# Side-chain preferences of a minibinder against an SRPBCC family protein

The target was an SRPBCC family protein from a Planctomycetaceae bacterium, possibly a single domain of it: MEEQVLTVKASPERVYAFFSRPEQLSQAMASIEHCELLPGGKVRWVLEEKVDQGIRFRGDYIVAYDGDGAEHVSWRSVEGNMRNDGDVWIKSLPGGGSEVRYRESVEPELPITPLMARLIKPLVARELRREIIQFLERVRDHLSN

The starting design was a 64-residue minibinder: DLFPIFALAIRLQRIADDDDDDGSSSSSRRRYLARKAYDELLELKGGDLPIDFDEFYRQIRERR

Folding the sequences together gives this model.
Amino acid sequence: MEEQVLTVKASPERVYAFFSRPEQLSQAMASIEHCELLPGGKVRWVLEEKVDQGIRFRGDYIVAYDGDGAEHVSWRSVEGNMRNDGDVWIKSLPGGGSEVRYRESVEPELPITPLMARLIKPLVARELRREIIQFLERVRDHLSN
Amino acid sequence: DLFPIFALAIRLQRIADDDDDDGSSSSSRRRYLARKAYDELLELKGGDLPIDFDEFYRQIRERR
Repeated sequence: MEEQVLTVKASPERVYAFFSRPEQLSQAMASIEHCELLPGGKVRWVLEEKVDQGIRFRGDYIVAYDGDGAEHVSWRSVEGNMRNDGDVWIKSLPGGGSEVRYRESVEPELPITPLMARLIKPLVARELRREIIQFLERVRDHLSN
Repeated sequence: DLFPIFALAIRLQRIADDDDDDGSSSSSRRRYLARKAYDELLELKGGDLPIDFDEFYRQIRERR
């Protein structure tokens, strides 16, 4: 579980629209091959395939998006080779702009033992935090104009 | 990027999943490869893992 807070100049309505529309989200995400809209607010995220020394991995997973229309967007893992859950909370700021609280967790479903999964978990968390910071910088840039 | 971490985990798991039953020489190579992988993981963790190599290798062989 990683959490970050971001301040943007965009209105809460523009922030909500950005996070609730996968096609806009994908423009700020790194390593996305495509996304596919499914019934029931579900989205399939397909990442770029990575290969190293005969090891291949392509993130391919489905999440269900939900939101209140104004202040909260969430996604919850449905299936696939990565469990990805998150939340975005949006507050209007005095004087204009928005505060965005972003929460995400990732758990890969790899062909590994429970021991190995436990040992890599802190490394995954640290790298996820780094990637979230970079993603939110791109989001801020996207929303600043 | 998460992929290097996933690739390491899969590589170590493949060491444990050796399908070739080729006796002691296969076991010696597996232990050597497991040691290299443990040392790489230890370095990534800044020298701080909750288990030593002997316990790591035992659990990998027991698929735990």

The site was largely hydrophobic. It comprised the target's strand residues K50, V51, D52, I55, F57, M82, V106 and P108, the loops at Q53–G54 and L110–T113, and a helical stretch from P114 to E131. Binder helix 1 supplied most of the starting contacts, while helices 2 and 3 met the target around L115, M116, L119 and L123.

All structures and binding changes described here were predictions of a computational model, and none was observed experimentally. Each trial made one or more swaps in the best binder so far, called the parent sequence, and was compared with it.

## Trial 1: F6L and Q59W

Bearing the F6L and Q59W swaps, the binder was predicted to bind the target less strongly. In helix 1, leucine reached the same target residues as F6 had: F57, P108 and L110. In helix 3, tryptophan lay against target L115, as Q59 had. The unchanged partners left the decline unexplained, although leucine may have filled its hydrophobic space less fully than an aromatic ring.

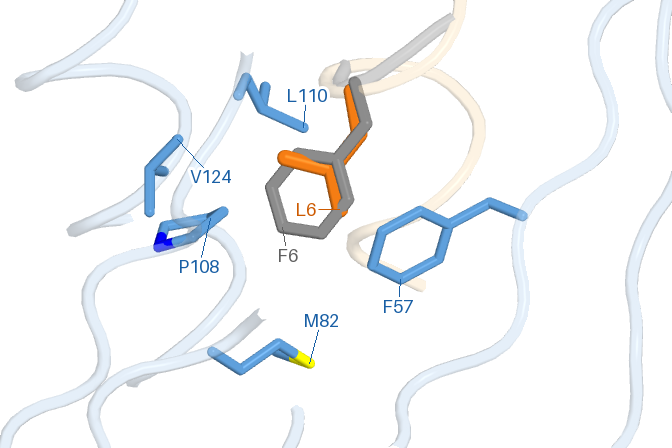
F6L near target F57, M82, P108 and L110, with the old side chain gray, the new one orange and target residues blue. Only one of the repeated predictions is pictured each time, with dashes for its possible hydrogen bonds; a bond that most other predictions lack is treated as absent in the text.

## Trial 2: L41E, L49H, Q59E and R64K

Per the model, L41E, L49H, Q59E and R64K together probably impaired recognition of the target. Position 41 in helix 2 lost its contact with target L123, and position 59 now only grazed target L115. Loop positions 49 and 64 lost their faint contacts with target L119 and T113, respectively. Binder R11 gained a salt bridge to target D52, but this apparently did not offset placing carboxylates beside hydrophobic surface.

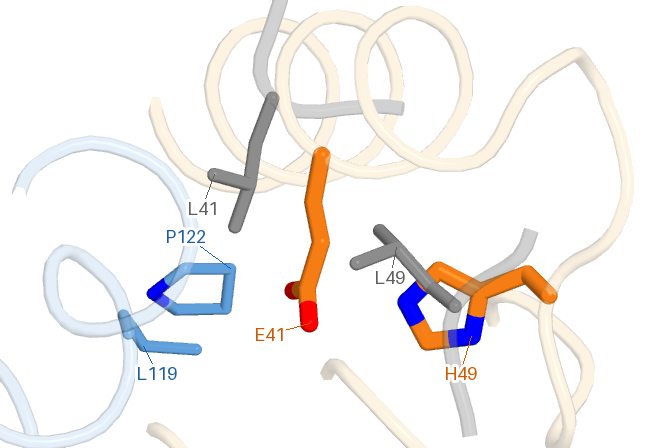
L41E and L49H with target L119 and P122, the old binder overlaid on the new pose.

## Trial 3: I10L and R64L

Binding with I10L and R64L was predicted to improve, and this variant became the parent sequence. L10 kept the contacts with target I55 and P111 and added L110, perhaps because leucine branches farther from the backbone than isoleucine. The terminal L64 brushed target P114 and L115 as well as T113. Elsewhere, binder F6 reached target M82, binder R63 met target T113, and binder R14 hydrogen-bonded to the backbone of target G54. Neither swap could be credited alone.

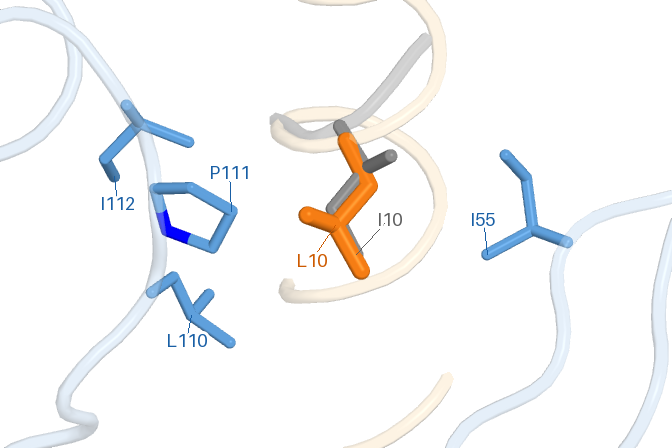
I10L among target I55, L110, P111 and I112.

## Trial 4: D1W

Bearing the D1W swap, the binder was predicted to bind far less strongly. The N-terminal aspartate had formed a salt bridge with target K50, though it also sat near the like charge of target E131. Tryptophan still touched K50 and kept the backbone hydrogen bonds to target E127 and E131, but the salt bridge disappeared, as did binder R63's contact with target T113. A bulky hydrophobic ring plausibly suited this charged corner poorly.

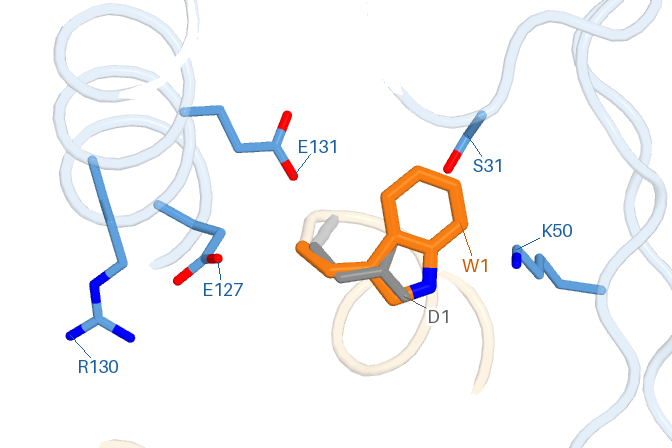
D1W beside target K50, E127, R130 and E131.

## Trial 5: R14N

Per the model, R14N probably left recognition of the target intact, and the parent sequence was retained. Asparagine gave up the arginine's hydrogen bond to the backbone of target G54 and only skimmed target I55. That bond therefore seemed to contribute little, as is common where water competes for polar groups.

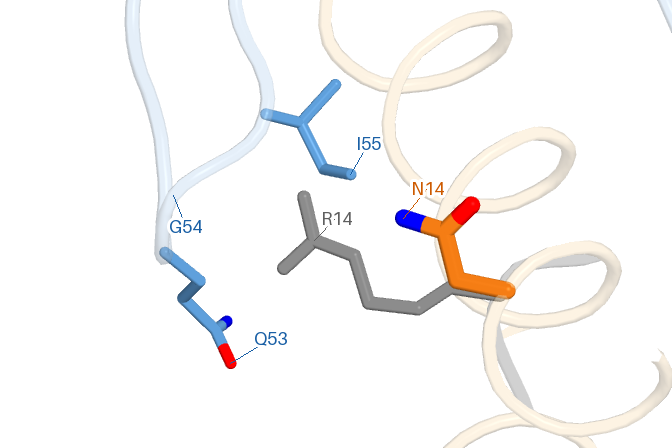
R14N near target Q53, G54 and I55.

## Trial 6: D1L, R14F, I51L and R63K

Binding with D1L, R14F, I51L and R63K was predicted to worsen sharply. L1 lost contact with target K50 and the backbone hydrogen bond to target E127, keeping the one to E131. F14 had no lasting partner, K63 stayed against target T113, and L51, in a binder loop, settled more firmly against target L115. Given trials 4 and 5, the hydrophobic residue at position 1 was the likeliest cause, though it was not isolated.

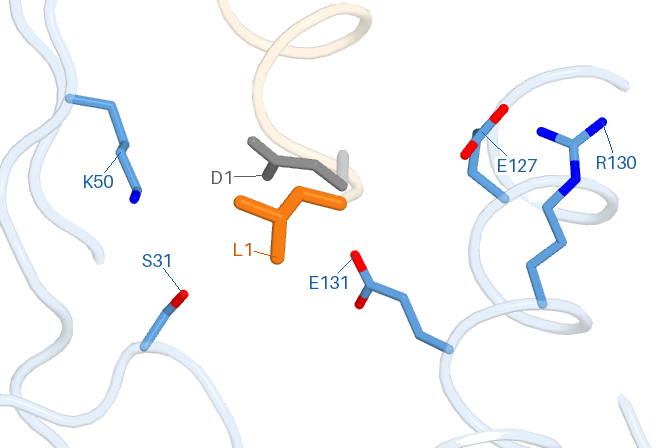
D1L with target K50, E127, R130 and E131.

## Trial 7: L2N and A9V

Bearing the L2N and A9V swaps, the binder was predicted to bind far less strongly, and the model could not place it reliably. In the parent sequence, L2 had rested against target V124 and E127, and A9 against target I112, M116 and I120. Asparagine may have been too polar for the first site, or branched valine too bulky for the second.

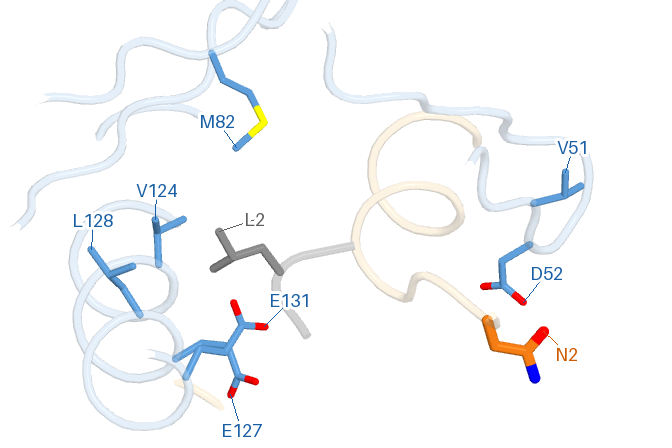
L2N overlaid on the earlier design's pose, near target M82, V124, E127, L128 and E131.

## Trial 8: F6Y and A9L

Per the model, F6Y with A9L probably impaired recognition severely. Y6 kept target F57, M82 and P108 but lost L110. L9 reached target P108 and L110 while leaving M116. Neighbouring contacts shifted too: binder I5, L10 and Q13 lost target I120, P111 and I112, respectively. This suggested that added bulk had displaced helix 1, although burying the tyrosine hydroxyl may also have been costly.

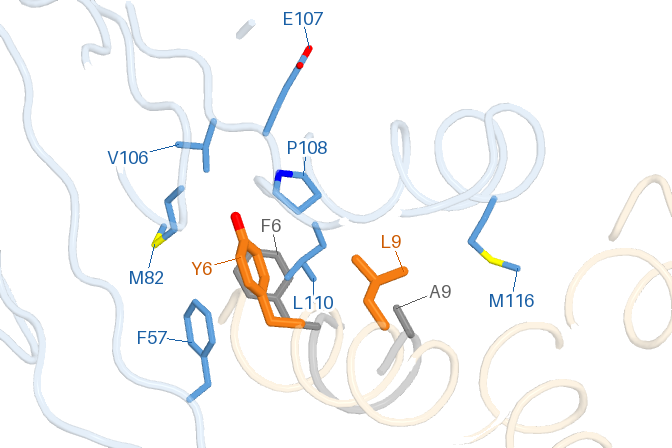
F6Y and A9L among target F57, M82, P108, L110 and M116.

## Trial 9: L2M and L10E

Binding with L2M and L10E was predicted to worsen. M2 left target V124 but extended to V106 and L128. E10 retained only target I55, losing L110 and P111, while binder F6 lost target L110 and binder A9 lost target I112 and M116. Because the losses clustered around position 10, a charge against the hydrophobic target loop seemed the more likely cause.

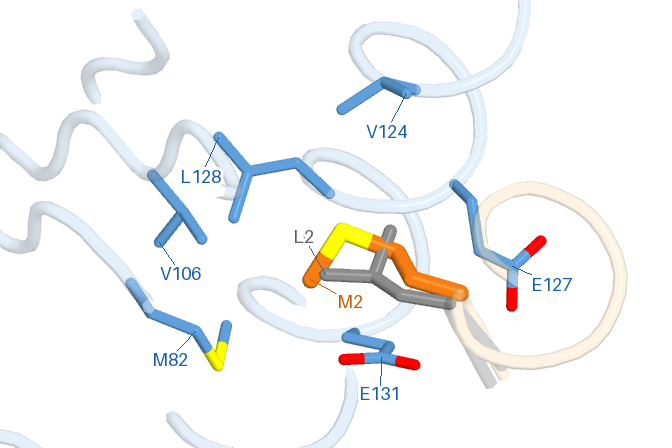
L2M with target V106, V124, E127, L128 and E131.

## Trial 10: R11A

Bearing the R11A swap, the binder was predicted to bind far less strongly, and no dependable complex emerged. R11 in helix 1 had lain against target Q53 and I55, a reach that alanine could not match. Arginine's long aliphatic stem may have covered I55, and its charge may have complemented nearby target D52, but these modest contacts did not fully explain so large an effect.

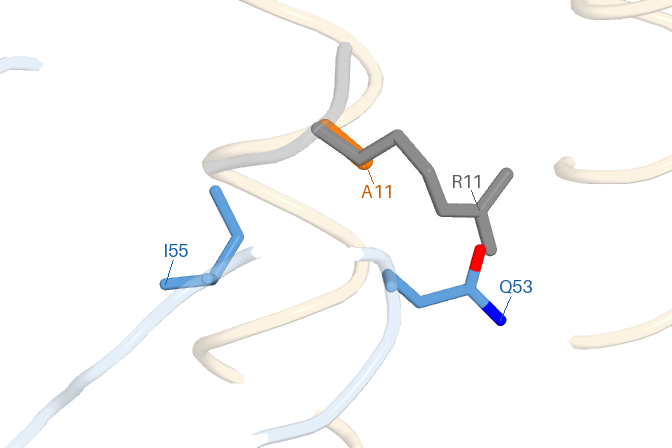
R11A beside target Q53 and I55.

## Trial 11: Q13F and R14W

Per the model, Q13F with R14W probably impaired recognition. F13 kept target I112 and added P111, but could not form the glutamine's hydrogen bond to the backbone of target T113. W14 lost the bond to target G54 and only grazed I55. Large aromatic rings perhaps found too little surface to bury at this edge of the interface.

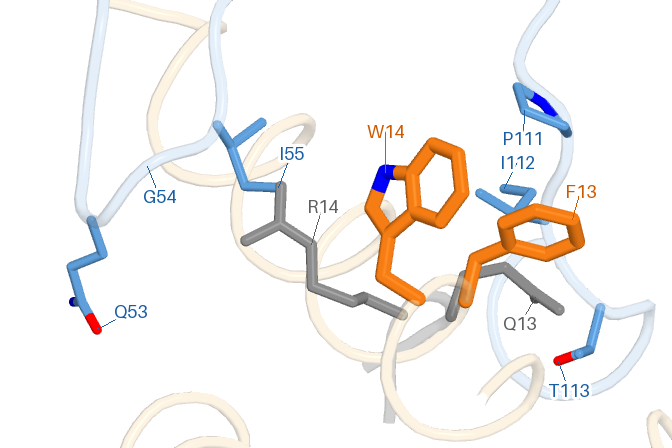
Q13F and R14W near target G54, I55, P111, I112 and T113.

## Trial 12: I5A and F56Y

Binding with I5A and F56Y was predicted to worsen greatly, leaving the binder's placement uncertain. I5 had fitted against target I120, L123, V124 and E127, and F56 in helix 3 had covered target L115, M116 and L119. Truncating the first probably left a gap, while the second acquired a hydroxyl beside nonpolar surface. Either could have been responsible.

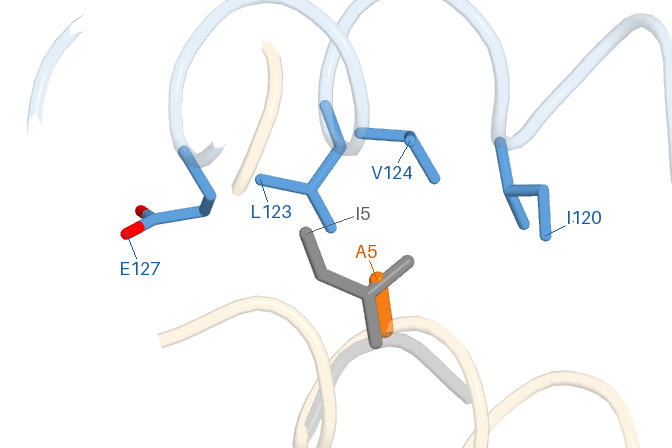
I5A with target I120, L123, V124 and E127.

## Trial 13: L10Q, L49I, I60V and L64R

Bearing the L10Q, L49I, I60V and L64R swaps, the binder was predicted to bind less strongly. Q10 lost target P111, the shorter V60 lost target M116, and R64 had no persistent contact. I49 brushed target L119 much as before. As in trial 9, binder F6 lost target L110 and binder A9 lost target I112, suggesting that a polar residue at position 10 loosened the surrounding packing even without a charge.

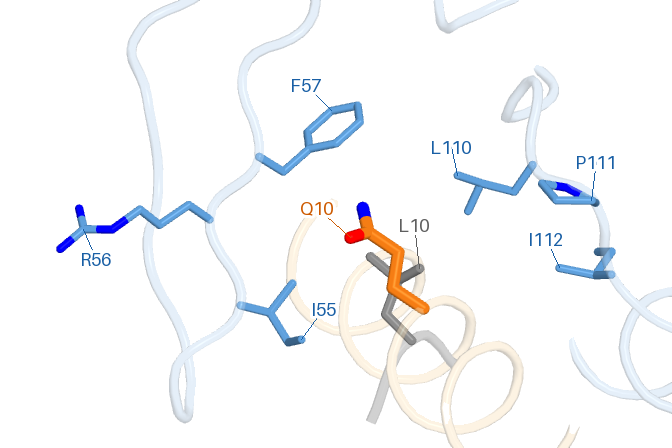
L10Q among target I55, F57, L110, P111 and I112.

## Trial 14: K45Y

Per the model, K45Y probably enhanced recognition, and it was carried into the parent sequence. K45, in helix 2, had touched only target L123. Tyrosine kept that contact, lay against target L119 and hydrogen-bonded to its backbone. The gain belonged to this single swap, plausibly because the ring covered exposed leucines while the hydroxyl found a polar partner.

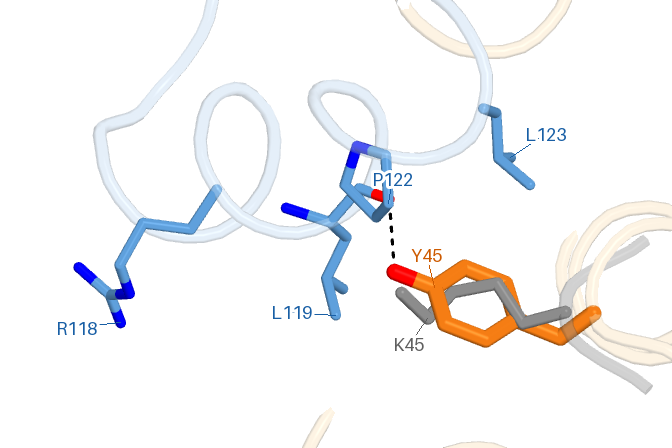
K45Y beside target R118, L119, P122 and L123.

## Trial 15: L12Q and L64F

Binding with L12Q and L64F was predicted to worsen. Q12 in helix 1 still met target M116, but an amide was presumably a poorer partner for methionine than leucine had been. L64 had by then formed a backbone-to-backbone hydrogen bond with target L115, whereas F64 made no lasting contact. The two effects could not be separated.

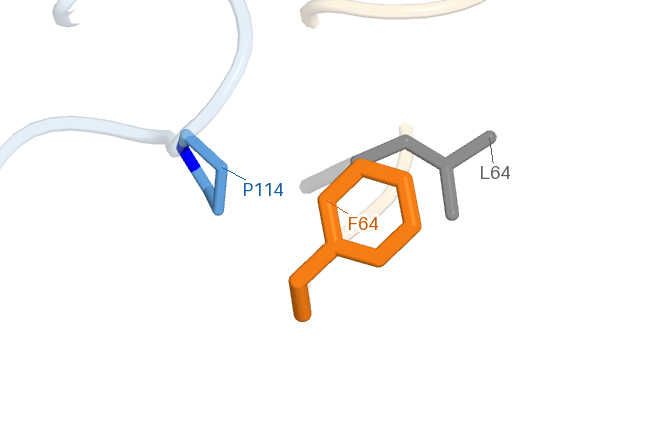
L64F near target P114, the old binder overlaid on the new pose.

## Trial 16: F3M and Y45F

Bearing the F3M and Y45F swaps, the binder was predicted to bind far less strongly. M3 kept target K50 and F57 but exchanged V51 and D52 for L47 and M82. F45, lacking the hydroxyl, lost the hydrogen bond to target L119 and lay against P122 and L123. Despite some new contacts elsewhere, binder A7 lost target I55 and binder A9 lost target I112 and M116. Helix 1 appeared to have shifted, perhaps for want of the rigid ring at position 3.

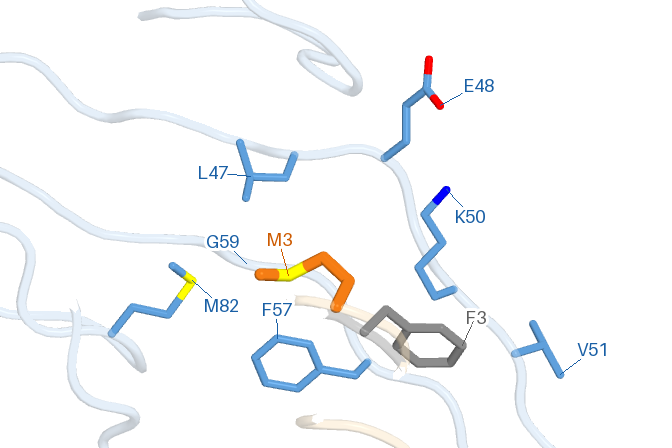
F3M among target L47, K50, V51, F57 and M82.

## Trial 17: D1S, L2F, Q13K and L44M

Per the model, D1S, L2F, Q13K and L44M together probably enhanced recognition, and all four entered the parent sequence. F2 kept target V124 and E127 and extended against M82, V106, L128 and E131. Filling this mostly hydrophobic pocket was a plausible, though unisolated, source of the gain.

S1 retained the backbone hydrogen bonds to target E127 and E131, shedding both the K50 salt bridge and the like charge near E131. The salt bridge was thus dispensable here, which pointed to hydrophobic bulk as the difficulty in trials 4 and 6. K13 touched target P111 and I112 without the bond to T113, so that bond was not essential either. M44 preserved the contact with target L123 and the backbone hydrogen bond to target R126. Binder Q59 gained a hydrogen bond to target R118.

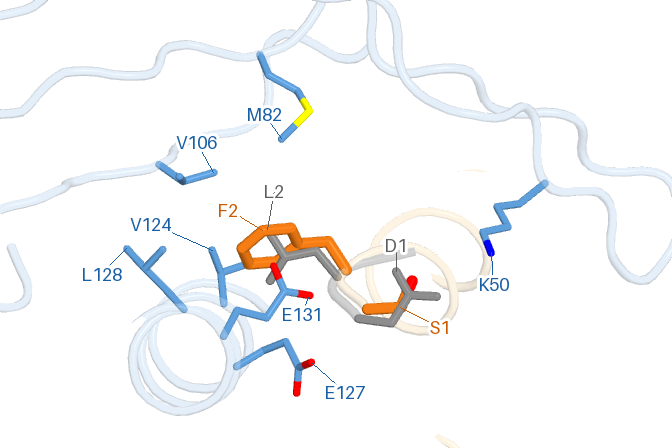
L2F and D1S with target K50, M82, V106, V124, L128 and E131.

## Trial 18: F3W, A9G, L12M and R14Y

Binding with F3W, A9G, L12M and R14Y was predicted to worsen sharply. W3 lost target F57, and G9 only skimmed target I112 and M116. M12 remained against target M116, and Y14 kept target I55 without the bond to G54. Binder L8, L10 and R11 lost target M116, I112 and Q53, respectively. An oversized ring at position 3 and a helix-destabilizing glycine at position 9 were both credible causes.

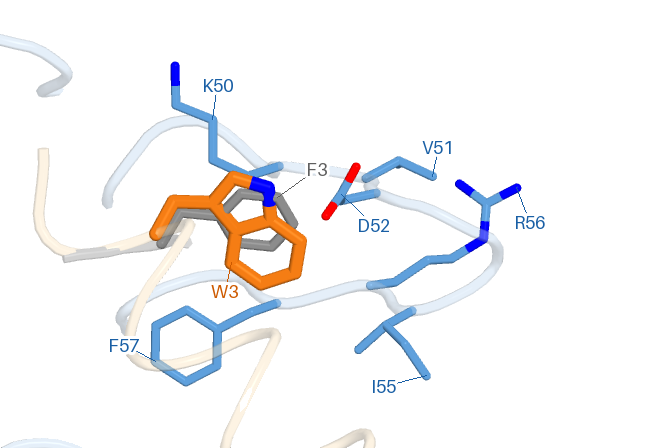
F3W beside target K50, V51, D52, I55 and F57.

## Trial 19: D54E and L64E

Bearing the D54E and L64E swaps, the binder was predicted to bind with about the same strength, so the parent sequence stood. Position 54 in helix 3 had no stable target contact with either residue. E64 kept the backbone-to-backbone hydrogen bond with target L115, suggesting that leucine itself was not required there. Binder Y45 lost its packing against target L119 at no evident cost.

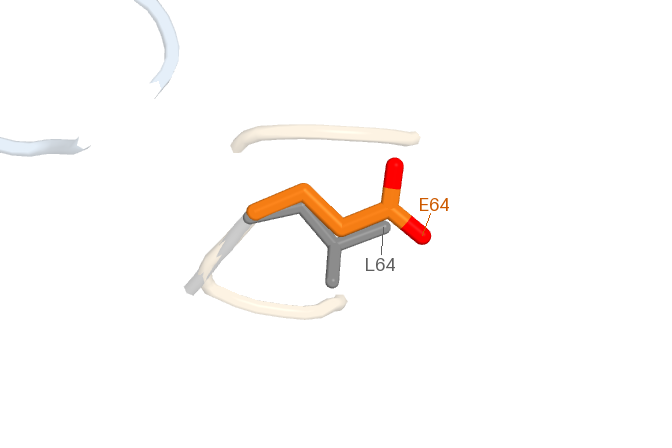
L64E, with no target residue close enough to be drawn.

## The final design and what the target favored

The best design came from trial 17 and carried D1S, L2F, I10L, Q13K, L44M, K45Y and R64L: SFFPIFALALRLKRIADDDDDDGSSSSSRRRYLARKAYDELLEMYGGDLPIDFDEFYRQIRERL

It was predicted to bind far more strongly than the starting design, with a confidently modelled interface.

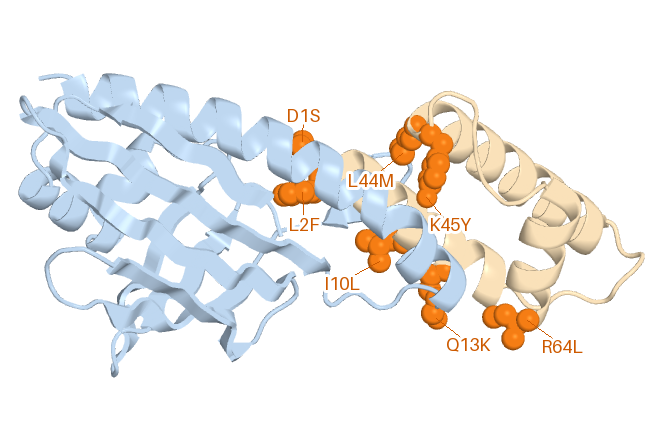
The final complex, with the target pale blue, the binder pale orange and side chains that differ from the start as orange spheres.

The predictions favored a closely fitted, hydrophobic face on binder helix 1, though most positions were tested only in combination. F2 filled the pocket at target M82, V106, V124 and L128, while F3 and F6 flanked target F57. I5 met the target helix at I120, L123 and V124, and L12 covered target M116. Alanine suited position 9, where variants carrying larger residues or glycine all fared much worse. Leucine suited position 10, between target I55 and the L110–I112 loop.

The clearest single-swap evidence supported keeping arginine at binder position 11 and placing tyrosine at 45, where it offered both a ring and a hydrogen bond to target L119. Binder L41 and F56 completed the hydrophobic cover around that leucine. Position 1 favored a small polar or acidic residue, while positions 14, 54 and 64 tolerated some polar replacements.

The predictions argued against large hydrophobic residues at binder position 1, aromatic rings at 13 and 14, replacement of the phenylalanines at 3 and 6, truncation at 5 or 11, and polar side chains at 2, 10, 12 and 41.